The target was a cyclic diguanosine monophosphate-binding protein from Gammaproteobacteria: MSDERRRFTRVPFDAETVLQQDALDISVQLVDISLRGLLVLRPAEWERANPNEPFLAIIDLSEGNRIRMEASLVHAEEGLVGFRCDHIDLDSISHLRRLVELNLGDEASLERELGTLLEPPEEA

The starting binder was a nanobody, numbered sequentially rather than by an antibody scheme: QLQLVESGGGLVQAGGSMRLSCAASRNIANFLVGWHRQAPGKQRELVAKIVRSYIGYADSVKGRFTISRDNTKNTVYLQMNSLKVEDTAVYYCAAYEGGGRPDYWGQGTQVTVSS

The two are predicted to dock like this:
Amino acid sequence: MSDERRRFTRVPFDAETVLQQDALDISVQLVDISLRGLLVLRPAEWERANPNEPFLAIIDLSEGNRIRMEASLVHAEEGLVGFRCDHIDLDSISHLRRLVELNLGDEASLERELGTLLEPPEEA
Amino acid sequence: QLQLVESGGGLVQAGGSMRLSCAASRNIANFLVGWHRQAPGKQRELVAKIVRSYIGYADSVKGRFTISRDNTKNTVYLQMNSLKVEDTAVYYCAAYEGGGRPDYWGQGTQVTVSS
Repeated sequence: MSDERRRFTRVPFDAETVLQQDALDISVQLVDISLRGLLVLRPAEWERANPNEPFLAIIDLSEGNRIRMEASLVHAEEGLVGFRCDHIDLDSISHLRRLVELNLGDEASLERELGTLLEPPEEA
Repeated sequence: QLQLVESGGGLVQAGGSMRLSCAASRNIANFLVGWHRQAPGKQRELVAKIVRSYIGYADSVKGRFTISRDNTKNTVYLQMNSLKVEDTAVYYCAAYEGGGRPDYWGQGTQVTVSS
């Protein structure tokens, strides 16, 4: 138990999460995160955002460590908003890799997901 | 307005189990509902959350606590097993309407775990 916990960065499941777009800075409740993107509770300020422009998602892990993810809206249904990860920097991918290992439990799946995150998505 | 009323708290011995209920005054199927707790002298912390099929737990309760929801009763539950003295706290139900902070809070229910 203690060894497993020591090998992974502790990421609070309630990590402070912000969506940024131009001058907008929107505090959101993180619902889920993976190598493919993130899901948040639809914020009250959602109408102020431009859904056709990219967002910067910042997940505050603690002690100045953050995941910074460029994200595009995939869908917005009542109550929830889902984003695809378009780009993520190397420092952020290190942190996200540890978080995803806790969710996936399988290194092979992690390697495939990391490959997707590090390359620009192929749009239809 | 949404009103939340917690129940089910009380005194329990370490290693025991307890189930908390959070009854909502109206349909909460699309709300994110969280259980928070505040131990004496500590900051309030989120320990479990649920929205639709998505569920999350704090590391300190993972494997011991189970959150669930019955939409026909507008009620969210927290099943607490293998209780430890450090689980002693006031437990609060909270609902999130659209921000990073809860919009509605219940009054809280005391859980005391004795050794």

The site combined hydrophobic target residues, notably Phe13, Val31, Leu39, Leu41 and Leu80, with polar ones such as Asp14, Gln29 and Asp32. The nanobody met it with all three binding loops (CDR1, CDR2 and CDR3) and part of its framework. All structures and binding outcomes here were computed, not measured. Each mutant was built from and compared with the best design so far, the incumbent.

The first mutant was p.Lys49Glu + p.Gly100Ala. Lys49 in CDR2 had rested on target Phe13 and hydrogen-bonded to the backbone there and at Leu30, while Gly100 in CDR3 grazed target residues 27–29. The predicted outcome was a steep decline in binding. No reliable pose emerged, plausibly because glutamate cannot donate lysine's hydrogen bonds.

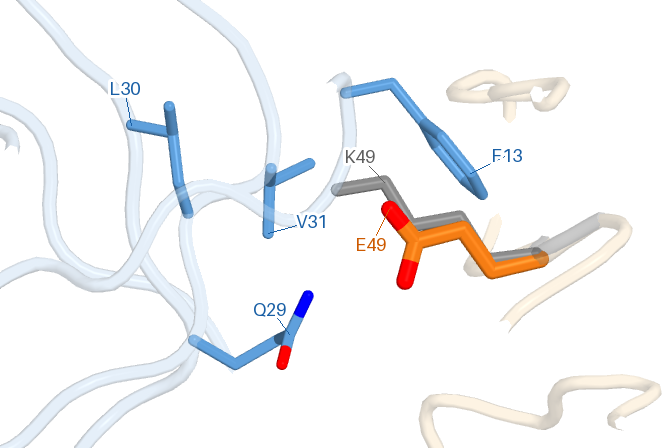
Overlay of p.Lys49Glu on the earlier pose near target Phe13 and Leu30, with the old side chain gray, the new orange and target residues blue. In every panel, a dashed line is a polar contact in that particular model; the text follows the consensus of the predictions, so the two can differ.

The p.Arg52Asn + p.Gly98Glu mutant altered an arginine salt-bridged to target Glu77 and a glycine backbone-bonded to target Ala44. It lost much of its predicted affinity. Its placement was uncertain; glutamate may have been too large for position 98.

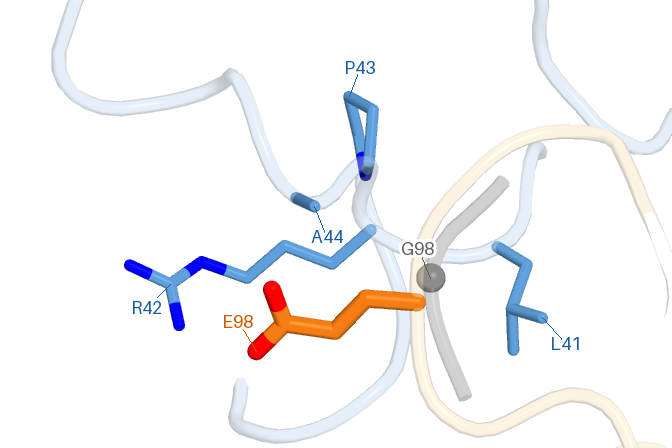
Overlay of p.Gly98Glu near target Leu41 and Ala44.

In p.Gly98Ala + p.Gly99Ser + p.Asp103Gln, that same glycine changed along with Gly99, which had brushed target residues 27–29 and Leu41, and Asp103, which had no stable partner. Following these mutations, the binder was predicted to bind more tightly and became the incumbent. The pose shifted: Ala98 paired backbones with target Gln29 and lay against Leu41, while the Ser99 backbone and Gln103 hydrogen-bonded to target Ser27 and Asp14, respectively. Lys49 switched its backbone partners for target Val31. Small residues probably let CDR3 lie close, and glutamine suited an acidic neighbor that aspartate would repel.

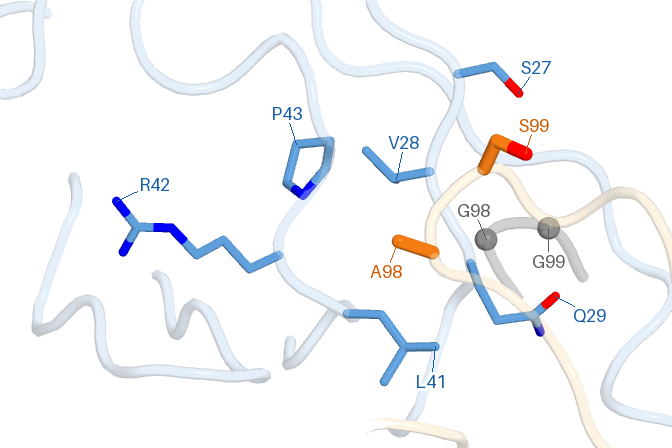
Overlay of p.Gly98Ala + p.Gly99Ser near target Ser27, Gln29 and Leu41.

Next, p.Asn30His + p.Lys49Trp was examined. Asn30 had touched target Gly79, and Lys49 target Phe13 and Val31. Modelled binding was greatly diminished. No dependable pose was found, perhaps because an indole could not replace lysine's flexible, charged tip.

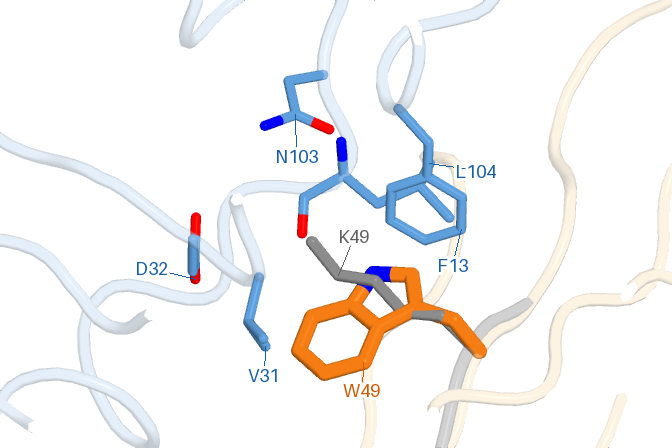
Overlay of p.Lys49Trp near target Phe13 and Val31.

With p.Lys49Tyr + p.Ser99Asn, which replaced the hydrogen-bond partners of target Val31 and Ser27, the binder was expected to bind far less tightly. The complex was poorly defined, and losing the lysine was again a possible cause.

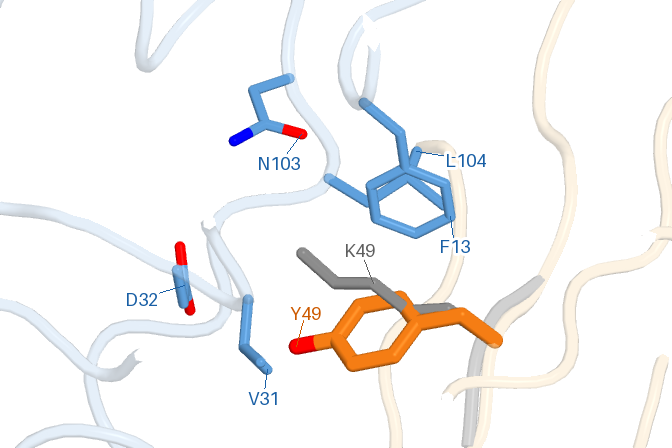
Overlay of p.Lys49Tyr near target Phe13 and Val31.

The change p.Ser99Met + p.Gly100Gln came where the serine backbone had bonded to target Ser27 and the glycine had skimmed target Val28 and Gln29. The computed outcome was a large decline. New contacts could not be assigned, but longer side chains may have crowded this close approach.

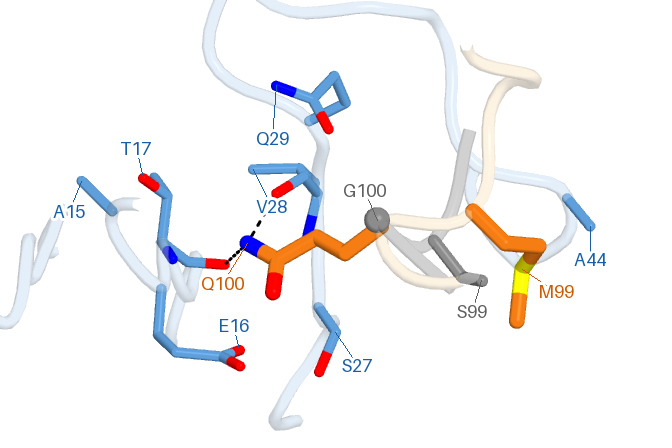
View of p.Ser99Met + p.Gly100Gln beside target Ser27, Val28 and Gln29.

The p.Leu32Phe + p.Ser99Thr mutant changed that serine and a CDR1 leucine nestled against target Phe13, Val31 and Leu41. Its predicted affinity fell sharply, with no convincing pose. Either the ring fitted the leucine's space badly or branched threonine may have strained the loop, though neither was established.

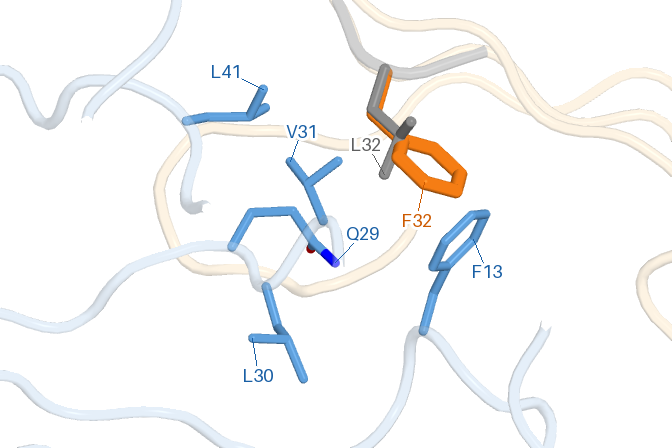
Overlay of p.Leu32Phe near target Phe13, Val31 and Leu41.

Following p.Leu32Asn + p.Ile55Thr, which replaced the same leucine and an isoleucine only glancing target Asp106 and Ser109, the binder was predicted to hold far more weakly. It could not be placed reliably. A polar amide probably matched the hydrophobic patch less well than leucine.

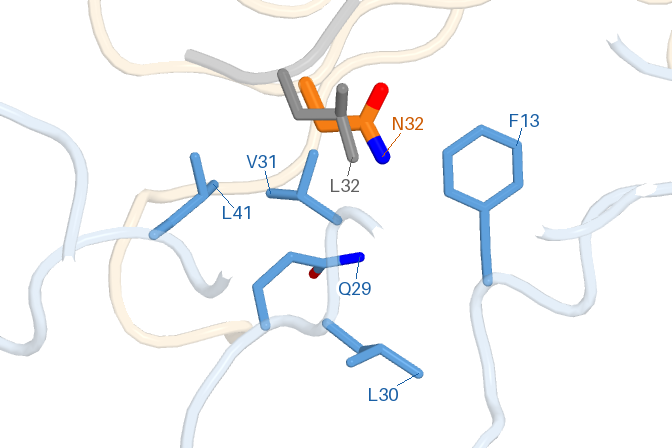
View of p.Leu32Asn beside target Phe13, Val31 and Leu41.

Then p.Tyr54Leu + p.Gly100Asn was examined. Tyr54 had lain across target Val31, Asp32, Leu39, Ser109 and Leu110, hydrogen-bonding to the aspartate; Gly100 had made only light contact. Computed binding was severely diminished, and the pose was unresolved. Leucine lacks both the broad ring and the hydroxyl, which likely mattered.

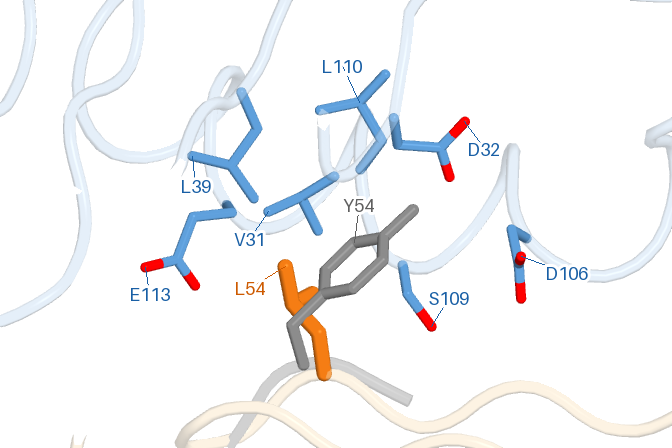
View of p.Tyr54Leu beside target Asp32, Leu39 and Leu110.

With p.Lys49Phe + p.Ser99Tyr + p.Gly100Glu, at positions that had met target Phe13, Val31 and residues 27–29, much weaker binding was expected. No trustworthy arrangement appeared. Loss of the amine and added bulk in CDR3 could each have contributed.

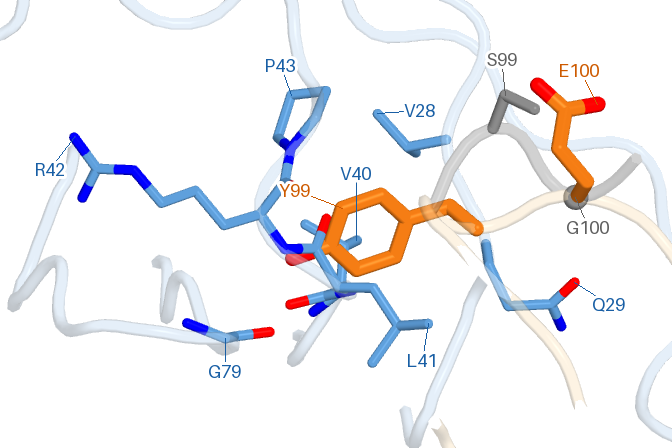
Overlay of p.Ser99Tyr + p.Gly100Glu near target Val28, Gln29 and Leu41.

Another change was p.Tyr96Trp + p.Ala98Ile. Tyr96 had pressed against target Phe13 and Gln29, and Ala98 had engaged target Gln29 and Leu41. The predicted outcome was a major decline, without a settled pose. The larger side chains may have pushed the paired backbones apart.

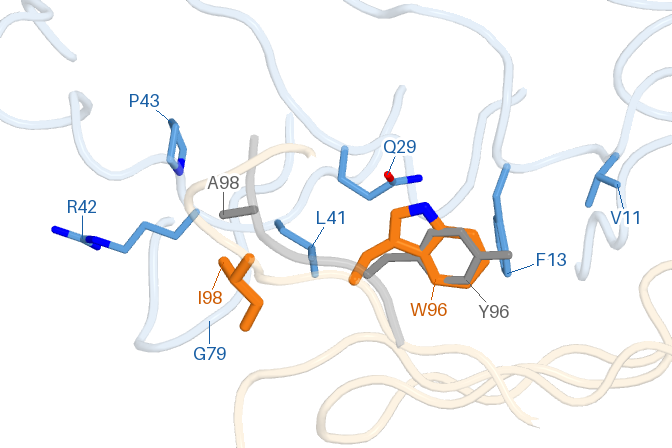
Overlay of p.Tyr96Trp + p.Ala98Ile near target Phe13, Gln29 and Leu41.

The p.Lys49Ala + p.Tyr96Asn mutant shortened two residues that had both leaned on target Phe13. It suffered a large loss of predicted affinity. Its contacts were uncertain, but it presumably covered that ring less well and lacked lysine's hydrogen bond.

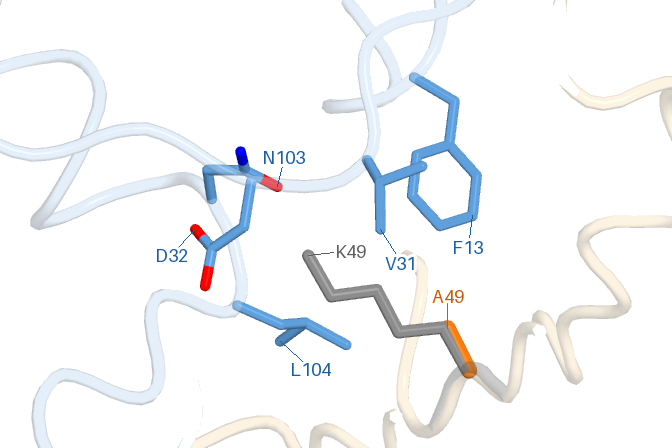
Overlay of p.Lys49Ala near target Phe13 and Val31.

Following p.Tyr54Asn + p.Glu97Leu, which removed the tyrosine bonded to target Asp32 and a glutamate grazing target Gln29 and Leu41, the binder was modelled to bind far less tightly. No clear pose resulted, again suggesting a need for the tyrosine's broad surface.

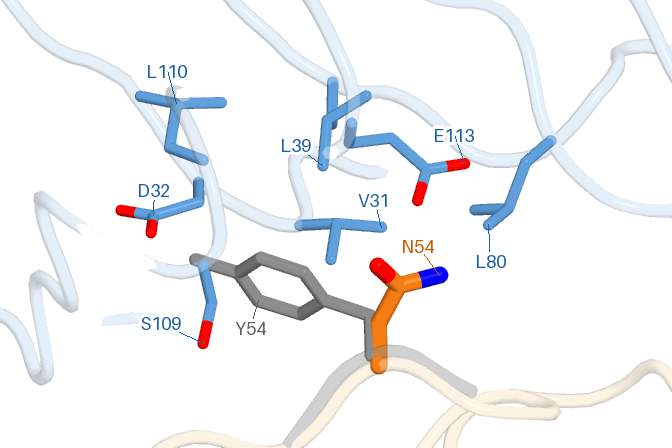
Overlay of p.Tyr54Asn near target Asp32, Leu39 and Leu110.

Next came p.Ala29Asp + p.Arg52Gln. Ala29 had lacked a lasting contact, while Arg52 now lay against target Glu78 and Leu80 and bonded to the former's backbone. Predicted binding was enhanced, and this mutant became the incumbent. Asp29 found no steady partner, and Gln52 merely brushed target Gly79 and Leu80. Elsewhere, binder Lys62 gained a salt bridge to target Asp106, and Ser99 lost its bond to target Ser27. The contacts at the mutated positions did not explain the gain.

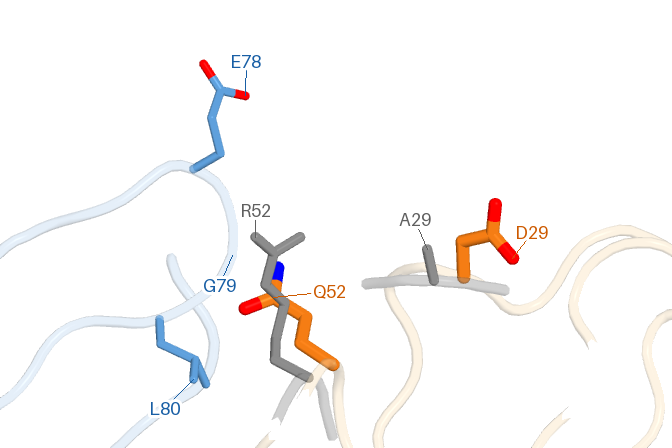
View of p.Ala29Asp + p.Arg52Gln with target Glu78, Gly79 and Leu80.

In p.Glu97Asp + p.Pro102Glu, the glutamate had scarcely reached target Gln29 and Leu41, and the proline had no regular contact. With these mutations the binder was expected to bind more tightly, and both were carried forward. Neither new residue added contacts, but Ala98 regained its packing on target Leu41, and the Ser99 backbone bonded to target Ser27 and the Val28 backbone. The benefit was probably indirect, through a better-seated CDR3.

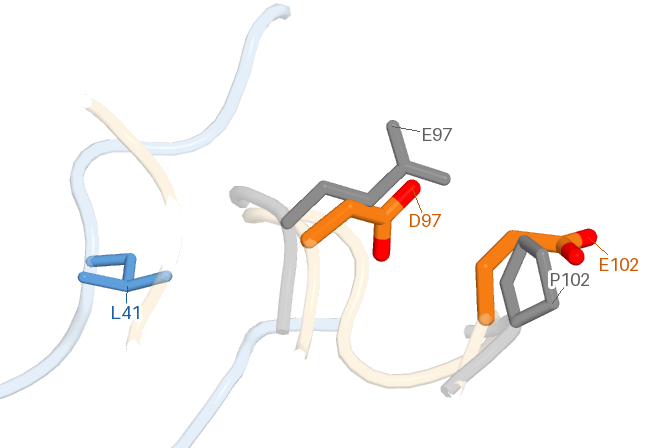
View of p.Glu97Asp + p.Pro102Glu with target Leu41.

The change p.Arg101Tyr + p.Gln103Phe replaced residues hydrogen-bonded to target Ser27 and Asp14, respectively. The computed outcome was a steep decline. Tyr101 still touched target Ser27, and Phe103 lay against target Phe13 and Asp14, but both hydrogen bonds vanished, as did the pairing of Ser99 with target Val28. Aromatic packing apparently could not repay those polar losses.

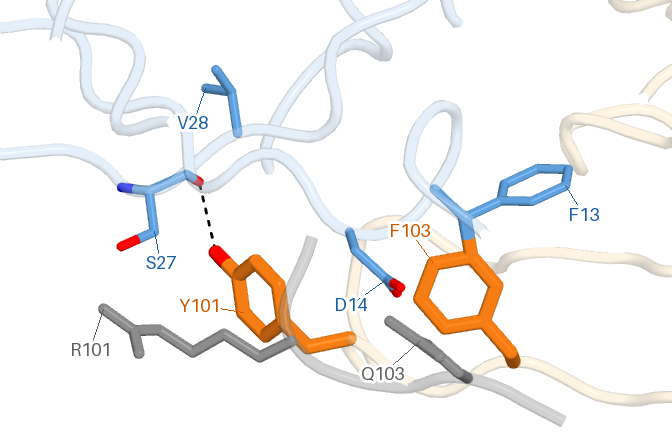
View of p.Arg101Tyr + p.Gln103Phe beside target Phe13, Asp14 and Ser27.

In the p.Lys49Phe + p.Gln52Ser mutant, the replaced lysine had by now added a salt bridge to target Asp32 and a bond to the target's Asn103 backbone; the glutamine had only skimmed target Gly79 and Leu80. Predicted affinity dropped heavily. In a shifted pose, Phe49 kept contact with target Phe13 but made none of the polar bonds, Ser52 grazed target Leu80, and Tyr54 lost its bond to target Leu110. The missing amine seemed the likelier cause.

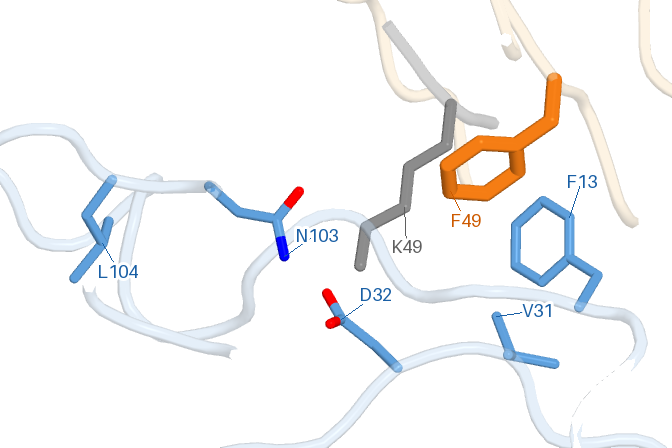
View of p.Lys49Phe beside target Phe13, Asp32 and Asn103.

Following p.Gly34Phe + p.Lys49Tyr, which changed a glycine with no stable target contact and that same well-connected lysine, the binder was predicted to bind much less tightly. No credible pose remained. Tyrosine could not supply the salt bridge, and the added phenyl ring may have crowded its neighbors.

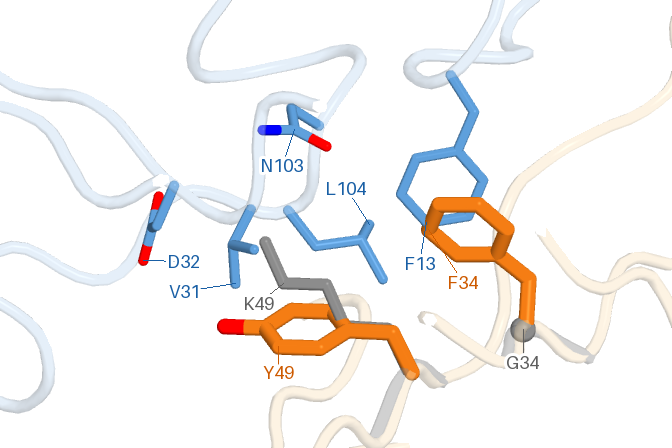
Overlay of p.Gly34Phe + p.Lys49Tyr near target Phe13, Asp32 and Asn103.

The best design, predicted to bind far better than the start and with a confidently modelled interface, carried p.Ala29Asp + p.Arg52Gln + p.Glu97Asp + p.Gly98Ala + p.Gly99Ser + p.Pro102Glu + p.Asp103Gln: QLQLVESGGGLVQAGGSMRLSCAASRNIDNFLVGWHRQAPGKQRELVAKIVQSYIGYADSVKGRFTISRDNTKNTVYLQMNSLKVEDTAVYYCAAYDASGREQYWGQGTQVTVSS

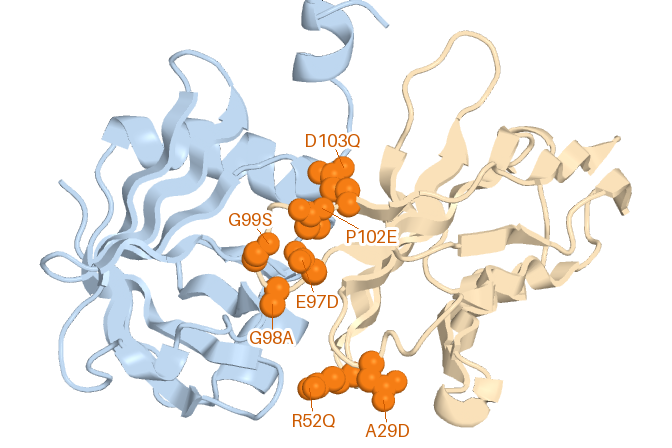
The final complex, with the target pale blue, the binder pale orange and side chains that differ from the start as orange spheres.

Because mutations always came in groups, lessons about single positions remained inferences. The predictions favored a binder that covered the target's hydrophobic patch around Phe13, Val31 and Leu41 with aliphatic Leu32, Leu46 and Val51 and aromatic Tyr96. They favored lysine at 49, whose chain lay on target Phe13 while its amine reached Asp32 and the target backbone, and tyrosine at 54, offering a broad ring and a hydrogen bond to the same aspartate.

In CDR3 they favored small Ala98 and Ser99 for backbone bonding along target residues 27–29, with Arg101 and Gln103 as hydrogen-bond partners for target Ser27 and Asp14. Peripheral binder positions 29, 52, 97 and 102 left room for tuning with polar or acidic residues. The predictions argued against replacing Leu32, Lys49, Tyr54 or Tyr96, adding bulk at 98–100, or trading the hydrogen bonds at 101 and 103 for aromatic contact.